# Designing a nanobody against a Lacticaseibacillus DUF1048 protein

The target was a DUF1048 domain-containing protein from Lacticaseibacillus.

Target sequence: MGGKQMSVISDKKAWLAFRKEVKALPKDYVIVFDAIQNYAFKVAPYVPHDTGAVLTQLLELFQTSAAEGLDVLAVCGDDVGKFANDLILNARTSA

Starting nanobody, numbered sequentially rather than by an antibody scheme: DVQLQASGGGSVQAGGSLRLSCVASQNISSMLMLGWYRQVPGSQRERVALIISSNKIYAGSVEGRFTISRDNAKNSIYLQMNNLKPEDSAVYYCRATYYRSYWGQGTQVTVSS

Computed backbone of the complex, before any changes:
Amino acid sequence: MGGKQMSVISDKKAWLAFRKEVKALPKDYVIVFDAIQNYAFKVAPYVPHDTGAVLTQLLELFQTSAAEGLDVLAVCGDDVGKFANDLILNARTSA
Amino acid sequence: DVQLQASGGGSVQAGGSLRLSCVASQNISSMLMLGWYRQVPGSQRERVALIISSNKIYAGSVEGRFTISRDNAKNSIYLQMNNLKPEDSAVYYCRATYYRSYWGQGTQVTVSS
């Protein structure tokens, strides 16, 4: 049941609720969120990380930024790939 | 919960400088958004400067005069304020976002002409 390692991606009901919150973002934020989500899952075998933590923190950041009227590309900077890599590296699981 | 303690405010003459500090109770290296906001009585709190990941965003009215920075080793966020103007007078609040937003208690900056 609940534990400190429990992740939004390990429970189907929690995942569906999470995706509903993502879909409630402005459309340009949803597009970028989905791109980063897809990338994080694709690199996980090669760069192990807590993907649930990455996505949960990204949602909070995007919800906050959208509420303040920030453009999603101003949030991510001029290099969205670098932004995504920084998030993933910050959530790397230790060896 | 993350607790933020803001300090460094004070009174200065126009053209002067101040450096604000905000110390976090937890490691800030994993926090995605760090920032400074300001508020004068009767107005909404306004965004001054943010660090989002490695990106910095400034309000137009302070760009070129203010610099936001972080020191992860000291769990601290700074705002260097140069060439201060009377319209910069406000209570300054630091903010950190880690699964939710946390706010400092504020520090008063007063710039006299």

All structures and binding effects here were computed, not measured.

Variant 1. S53→T/R95→N scored far below the starting design, the first reference. In CDR2, S53 had rested against target F83, while R95 in CDR3 had formed a salt bridge with target E68. The variant could not be placed reliably. Losing the charge pair was a plausible cause, though neither swap was isolated.

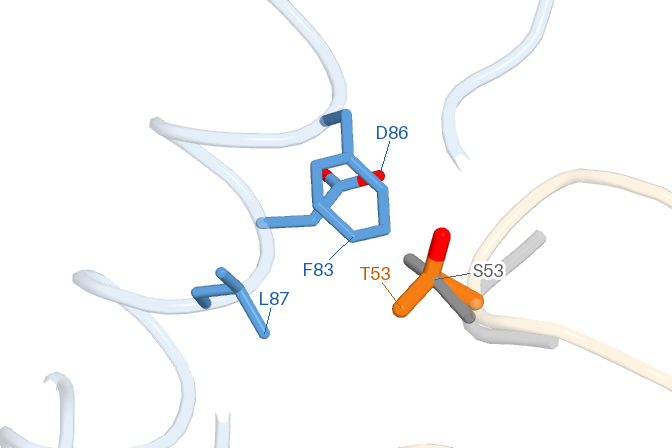
S53→T near target F83, D86 and L87, with the old side chain gray, the new one orange and target residues blue. These views use one predicted model apiece and draw its polar contacts as dashes; only those that persist from model to model count as bonds in the text.

Variant 2. With R95→Y/R100→F, predicted affinity was much lower. Two CDR3 arginines became neutral aromatics, and no dependable binding mode emerged. R100 had only grazed target E60, so the salt bridge from R95 to target E68 seemed the greater loss.

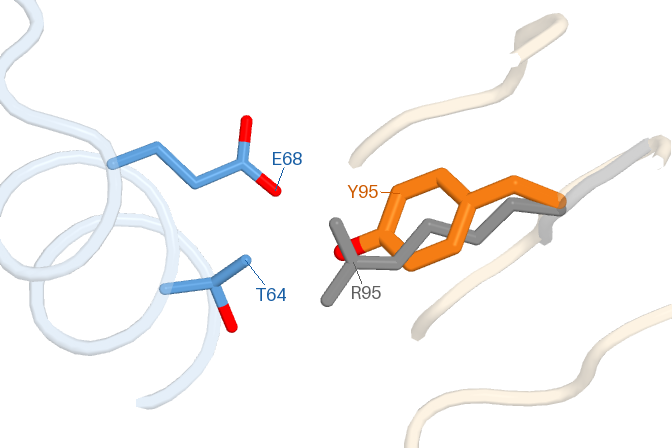
R95→Y near target T64 and E68, with the variant laid onto the earlier design's pose.

Variant 3. S30→R/T97→I/Y99→F came out ahead in the prediction and became the reference. In CDR1, R30 hydrogen-bonded to target N90, which serine had scarcely reached. In CDR3, I97 extended threonine's contact with target E60 to L61 and T64, and F99 added target A53 to T56 and Q57. Wider nonpolar packing and the new bonds may both have helped, although binder M33 lost contact with target T64.

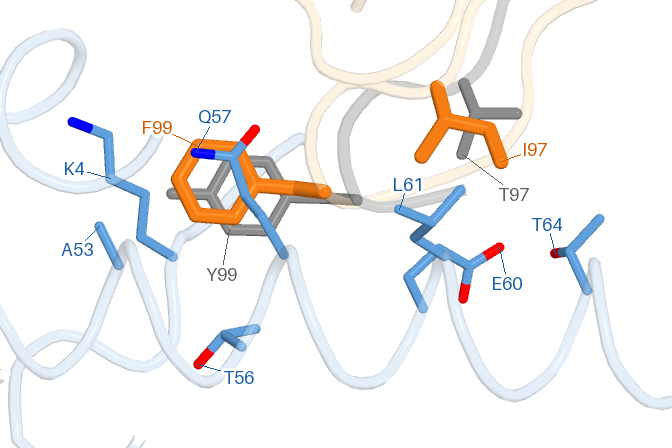
Y99→F and T97→I near target A53, T56, Q57, E60, L61 and T64.

Variant 4. I52→M/N55→L/F99→D was strongly disfavored by the calculation. The nanobody sat differently: CDR2 residue 52 left target L61 and V75 for L87, and leucine could not reproduce N55's hydrogen bonds to the target backbone at V75 and C76. The charged D99 found no lasting contact where phenylalanine had packed.

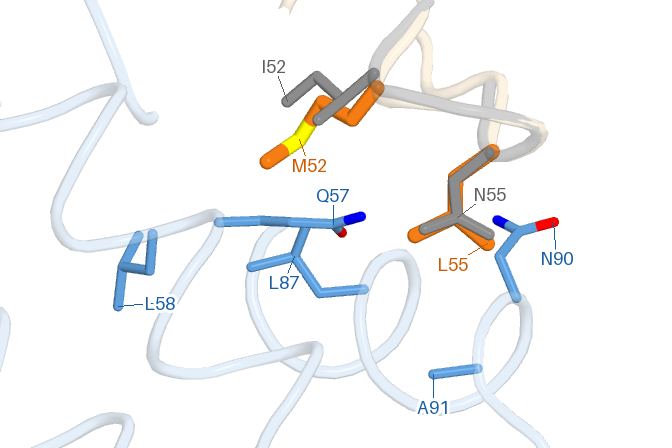
I52→M and N55→L near target Q57, L87 and N90, with the old binder laid onto the new pose.

Variant 5. Y98→W scored about level with the reference and was not kept. Both CDR3 rings lay against target Q57. Tryptophan added a hydrogen bond to it, perhaps merely replacing one made with water.

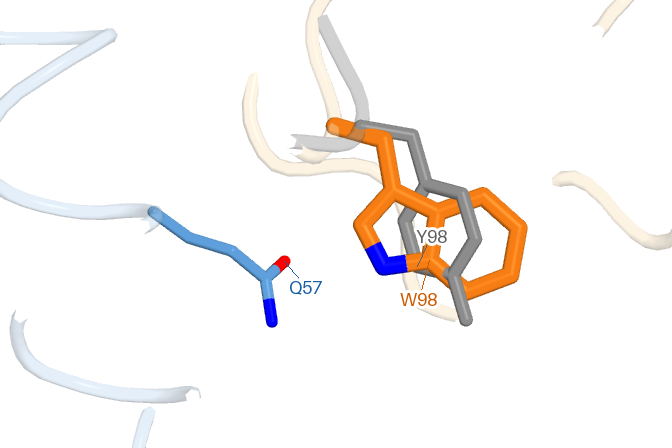
Y98→W beside target Q57.

Variant 6. S29→H/S53→Y/S54→A was predicted to impair binding. The backbone of H29 in CDR1 bonded to target N90, and Y53 spread across target F83, D86 and L87. However, the hydrogen bonds from S53 to target D86, S54 to target K82 and R30 to the target's N90 backbone disappeared, probably outweighing those gains.

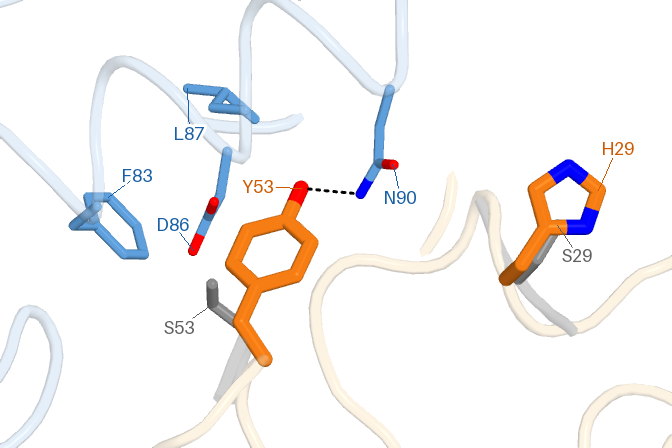
S53→Y and S29→H near target F83, D86, L87 and N90.

Variant 7. R95→Y, this time alone, scored far below the reference. Tyrosine leaned on target T64 instead of pairing with E68, and binder I97 lost its own contact with T64. New hydrogen bonds from binder S101 to target E60 did not compensate. This was the clearest evidence that the salt bridge mattered.

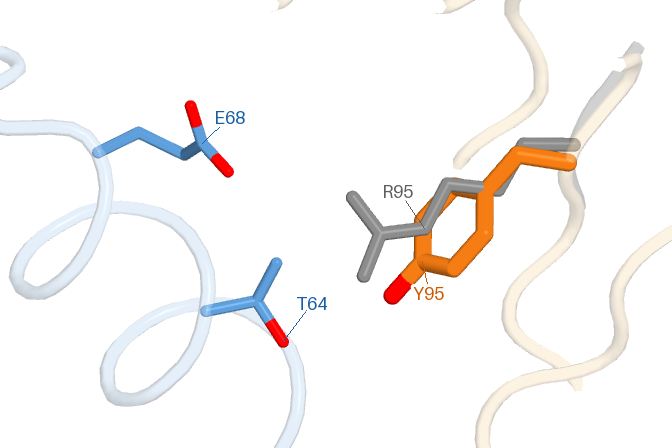
R95→Y beside target T64 and E68.

Variant 8. R30→H/Y98→T/S101→N came out far behind in the prediction. R30 had bonded to target N90, Y98 had covered target Q57, and S101 had only brushed target E60. Shorter side chains at 30 and 98 may have fallen short of their partners, but the modelled complex was too uncertain to tell.

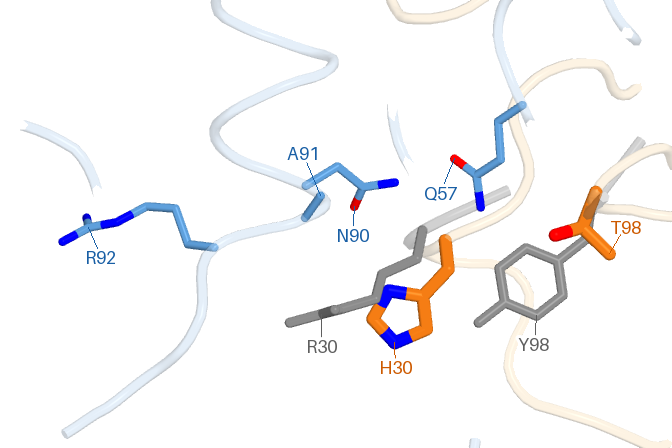
R30→H and Y98→T near target Q57, N90, A91 and R92.

Variant 9. For Y98→Q/R100→N/S101→K, predicted affinity was lower. Q98 gave up the ring's packing against target Q57, and neither N100 nor K101 held a stable contact. The disturbance seemed to spread along CDR3, as I97 lost target E60 and F99 lost target A53 and Q57, although CDR2 gained contacts with target A74 and D86.

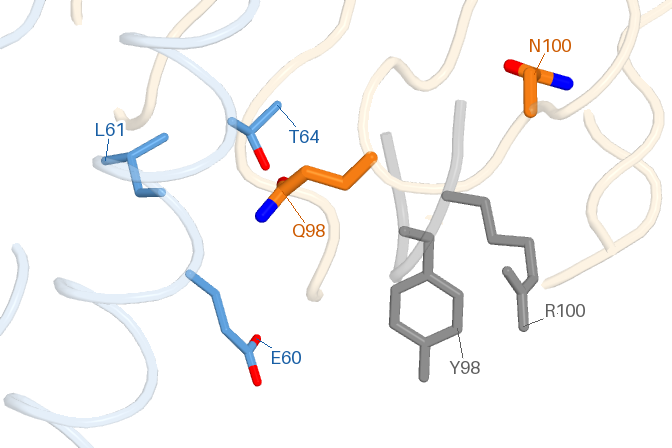
Y98→Q and R100→N near target E60, L61 and T64, with the old binder laid onto the new pose.

Variant 10. L50→F/R100→H was predicted to impair binding severely. F50 met target L70 more fully than leucine had, while residue 100 remained peripheral. Meanwhile, S54 lost its hydrogen bond to target K82, and N55 its bonds to target V75 and C76, suggesting that the bulkier ring displaced CDR2.

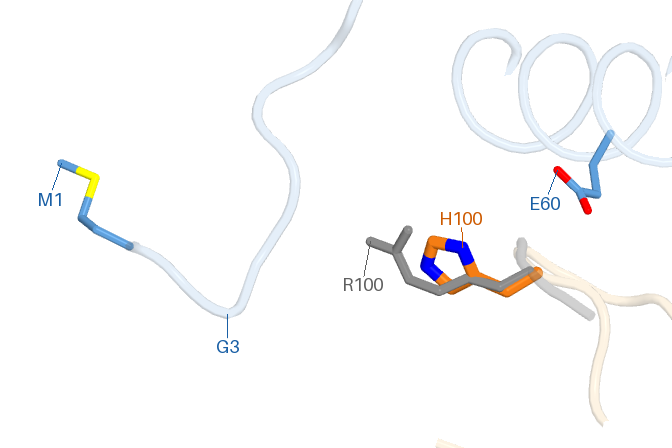
R100→H near target M1, G3 and E60.

Variant 11. F99→W/R100→H/S101→T left predicted affinity essentially unchanged, and the reference stayed. W99 covered target A53, T56 and Q57 as phenylalanine had, and H100 only skimmed target E60. T101 gained hydrogen bonds to target E60 and T64, but the contacts did not reveal why no net benefit followed.

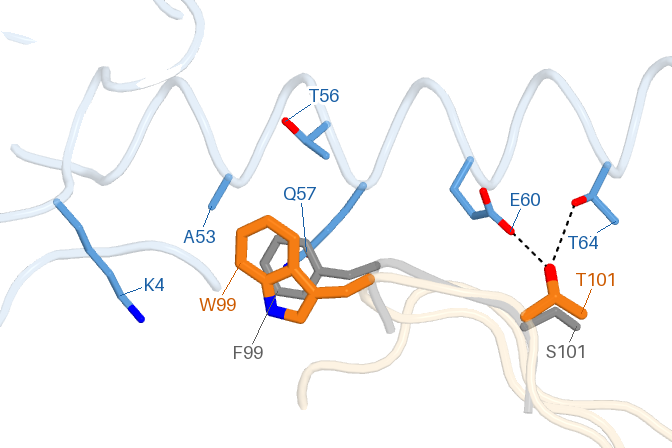
F99→W and S101→T near target A53, T56, Q57, E60 and T64.

Variant 12. L32→W/I52→L was heavily disfavored by the calculation. L32 in CDR1 had nestled among target Q57, L61 and L87, and I52 against target L61 and V75. The variant had no convincing placement. Both replacements were hydrophobic, so this largely nonpolar patch probably demanded a matching size and shape too.

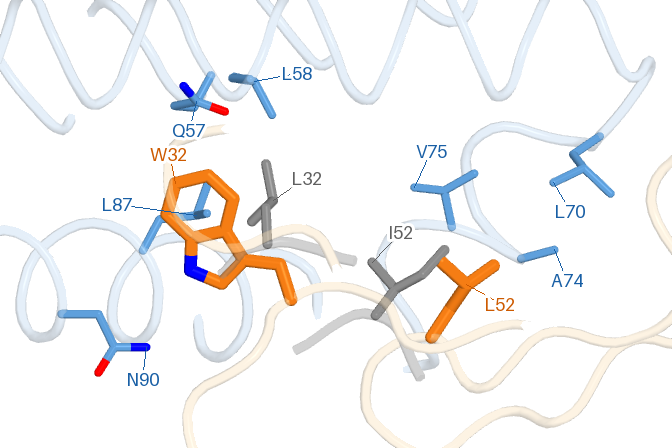
L32→W and I52→L near target Q57, L58, L70, V75 and L87.

Variant 13. F99→H scored far below the reference. Histidine made only glancing contact with target A53, T56 and Q57, where phenylalanine had packed, and binder I97 lost target T64. A smaller, more polar ring apparently suited this stretch of helix poorly.

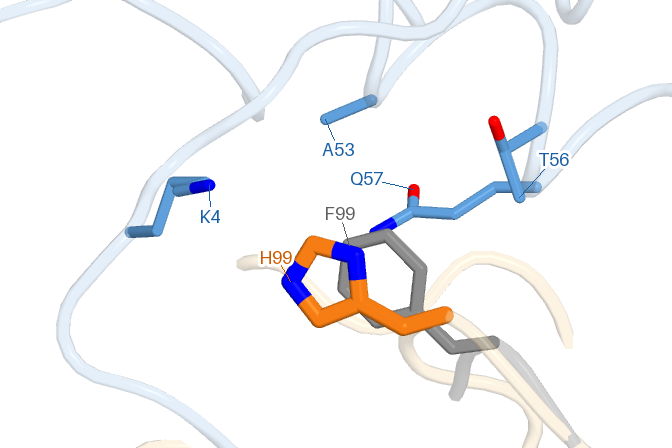
F99→H near target A53, T56 and Q57.

Variant 14. With L32→M/M33→V, predicted affinity fell sharply. Both original CDR1 residues had touched target L61, and the variant gave no trustworthy structure. Flexible methionine may have filled leucine's place badly, or branched valine may have strained its neighbors; the two effects could not be separated.

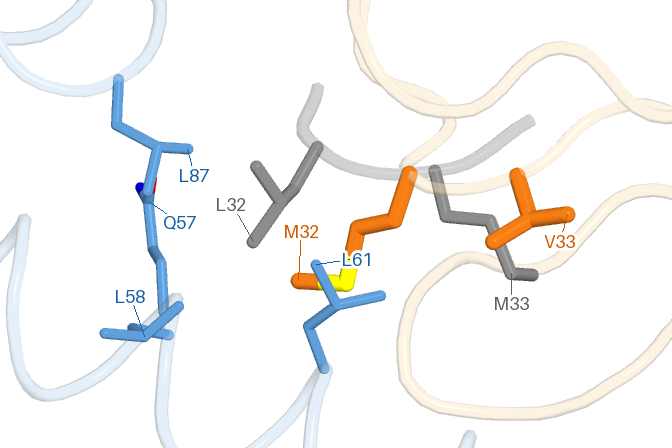
L32→M and M33→V near target Q57, L58, L61 and L87.

Variant 15. S53→L/S101→T was favored by the calculation and became the reference. L53 traded serine's hydrogen bond to target D86 for packing across F83, D86, L87 and N90, a partly hydrophobic surface suited to leucine. The backbone of T101 bonded to target E60. Elsewhere, binder S54 picked up a bond to target D86, and R30 one to the target's R92 backbone. Either swap could have contributed.

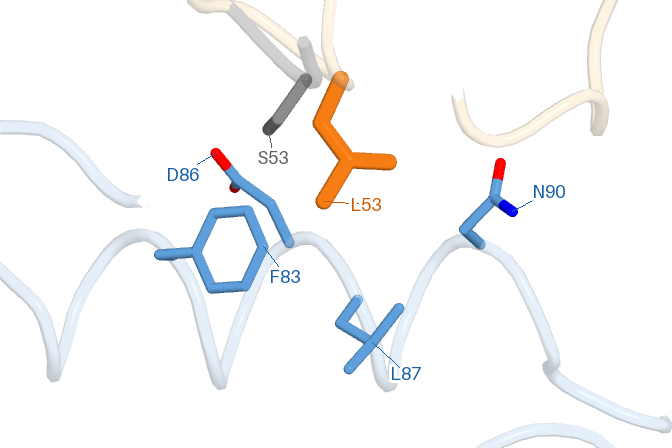
S53→L near target F83, D86, L87 and N90.

Variant 16. M33→S was predicted to improve binding and was carried forward. Serine hardly reached target L61, which methionine had pressed against, and binder N55 lost its bond to target V75. However, T101 gained hydrogen bonds to target E60 and T64. The smaller residue may have let CDR3 settle better, since the local contacts did not explain the gain.

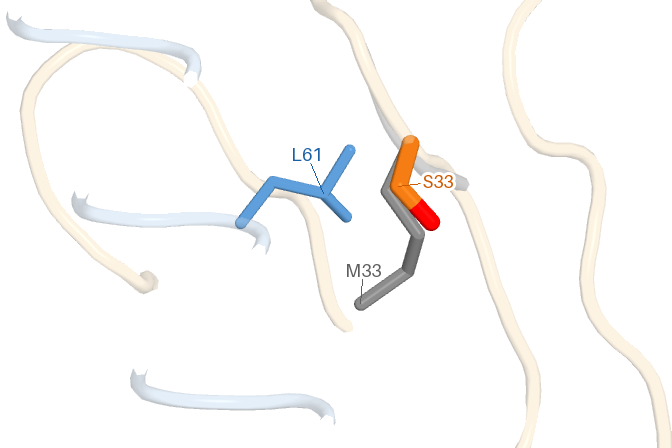
M33→S beside target L61.

Variant 17. L53→P/N55→I/R95→S fell far behind in the prediction. The swaps removed the leucine covering target F83 and L87, the asparagine bonded to the target's C76 backbone and the arginine paired with target E68. Proline may also have distorted CDR2, but no reliable complex was available to inspect.

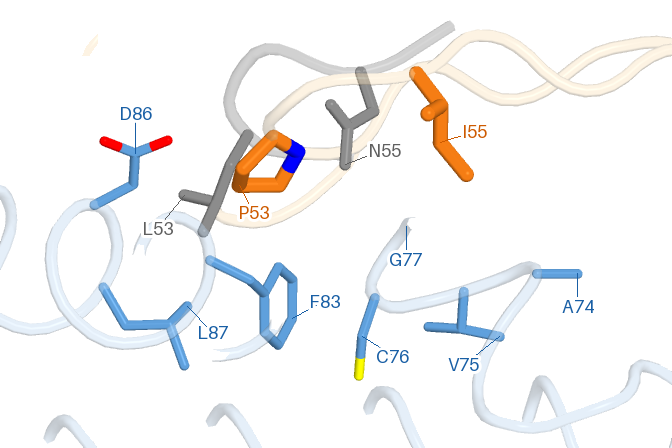
L53→P and N55→I near target V75, C76, F83, D86 and L87.

Variant 18. I97→Y scored below the reference. Tyrosine hydrogen-bonded to target E60 but gave up isoleucine's packing against L61 and T64. Binder F99 also lost target T56, and T101 its bonds to target E60, as though the large ring had crowded the loop.

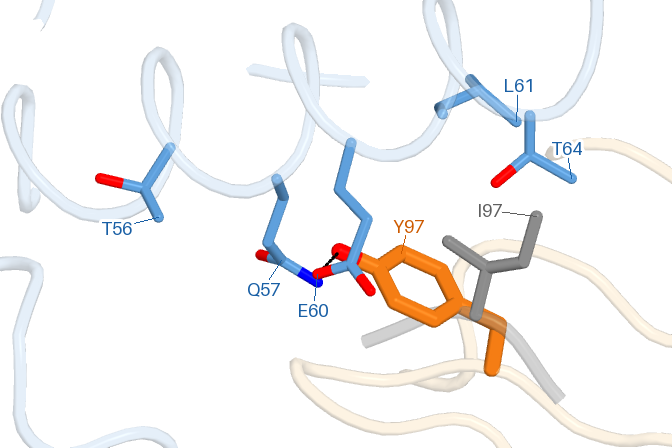
I97→Y near target T56, Q57, E60, L61 and T64.

The best design overall was variant 16, carrying S30→R/M33→S/S53→L/T97→I/Y99→F/S101→T. Its predicted affinity was far higher than the starting design's, and its interface was modelled with confidence.

Final sequence: DVQLQASGGGSVQAGGSLRLSCVASQNISRMLSLGWYRQVPGSQRERVALIILSNKIYAGSVEGRFTISRDNAKNSIYLQMNNLKPEDSAVYYCRAIYFRTYWGQGTQVTVSS

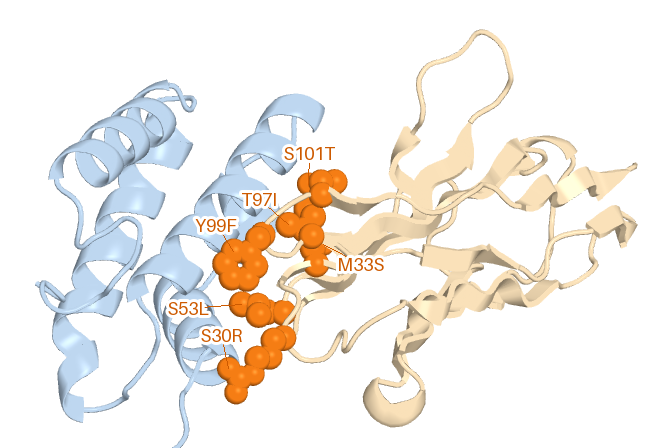
The final complex, with the target pale blue, the binder pale orange and side chains that differ from the start as orange spheres.

The predictions favor a binder that covers the target's nonpolar helix surfaces with well-fitted aliphatic side chains: L32, I52, L53 and I97 against target L61, V75, F83 and L87. Beside these, they favor aromatic rings at binder positions 98 and 99, along target Q57, with tryptophan tolerated at either. A small serine is preferred to methionine at 33.

Polar contacts surround that core. The best supported is binder R95 with target E68, which framework Y37 and R47 also engage. The favored design further pairs R30 with target N90 and R92, S54 with target K82 and D86, N55 with the target's C76 backbone, and T101 with target E60 and T64, although those positions were only changed in combination.

The calculations argue against removing the charge at binder position 95, putting a smaller polar residue at 99 or placing a bulky ring at 97. Less directly, they discourage reshaping 32 and 52, enlarging 50, dropping the ring at 98, or giving up the hydrogen bonds at 54 and 55.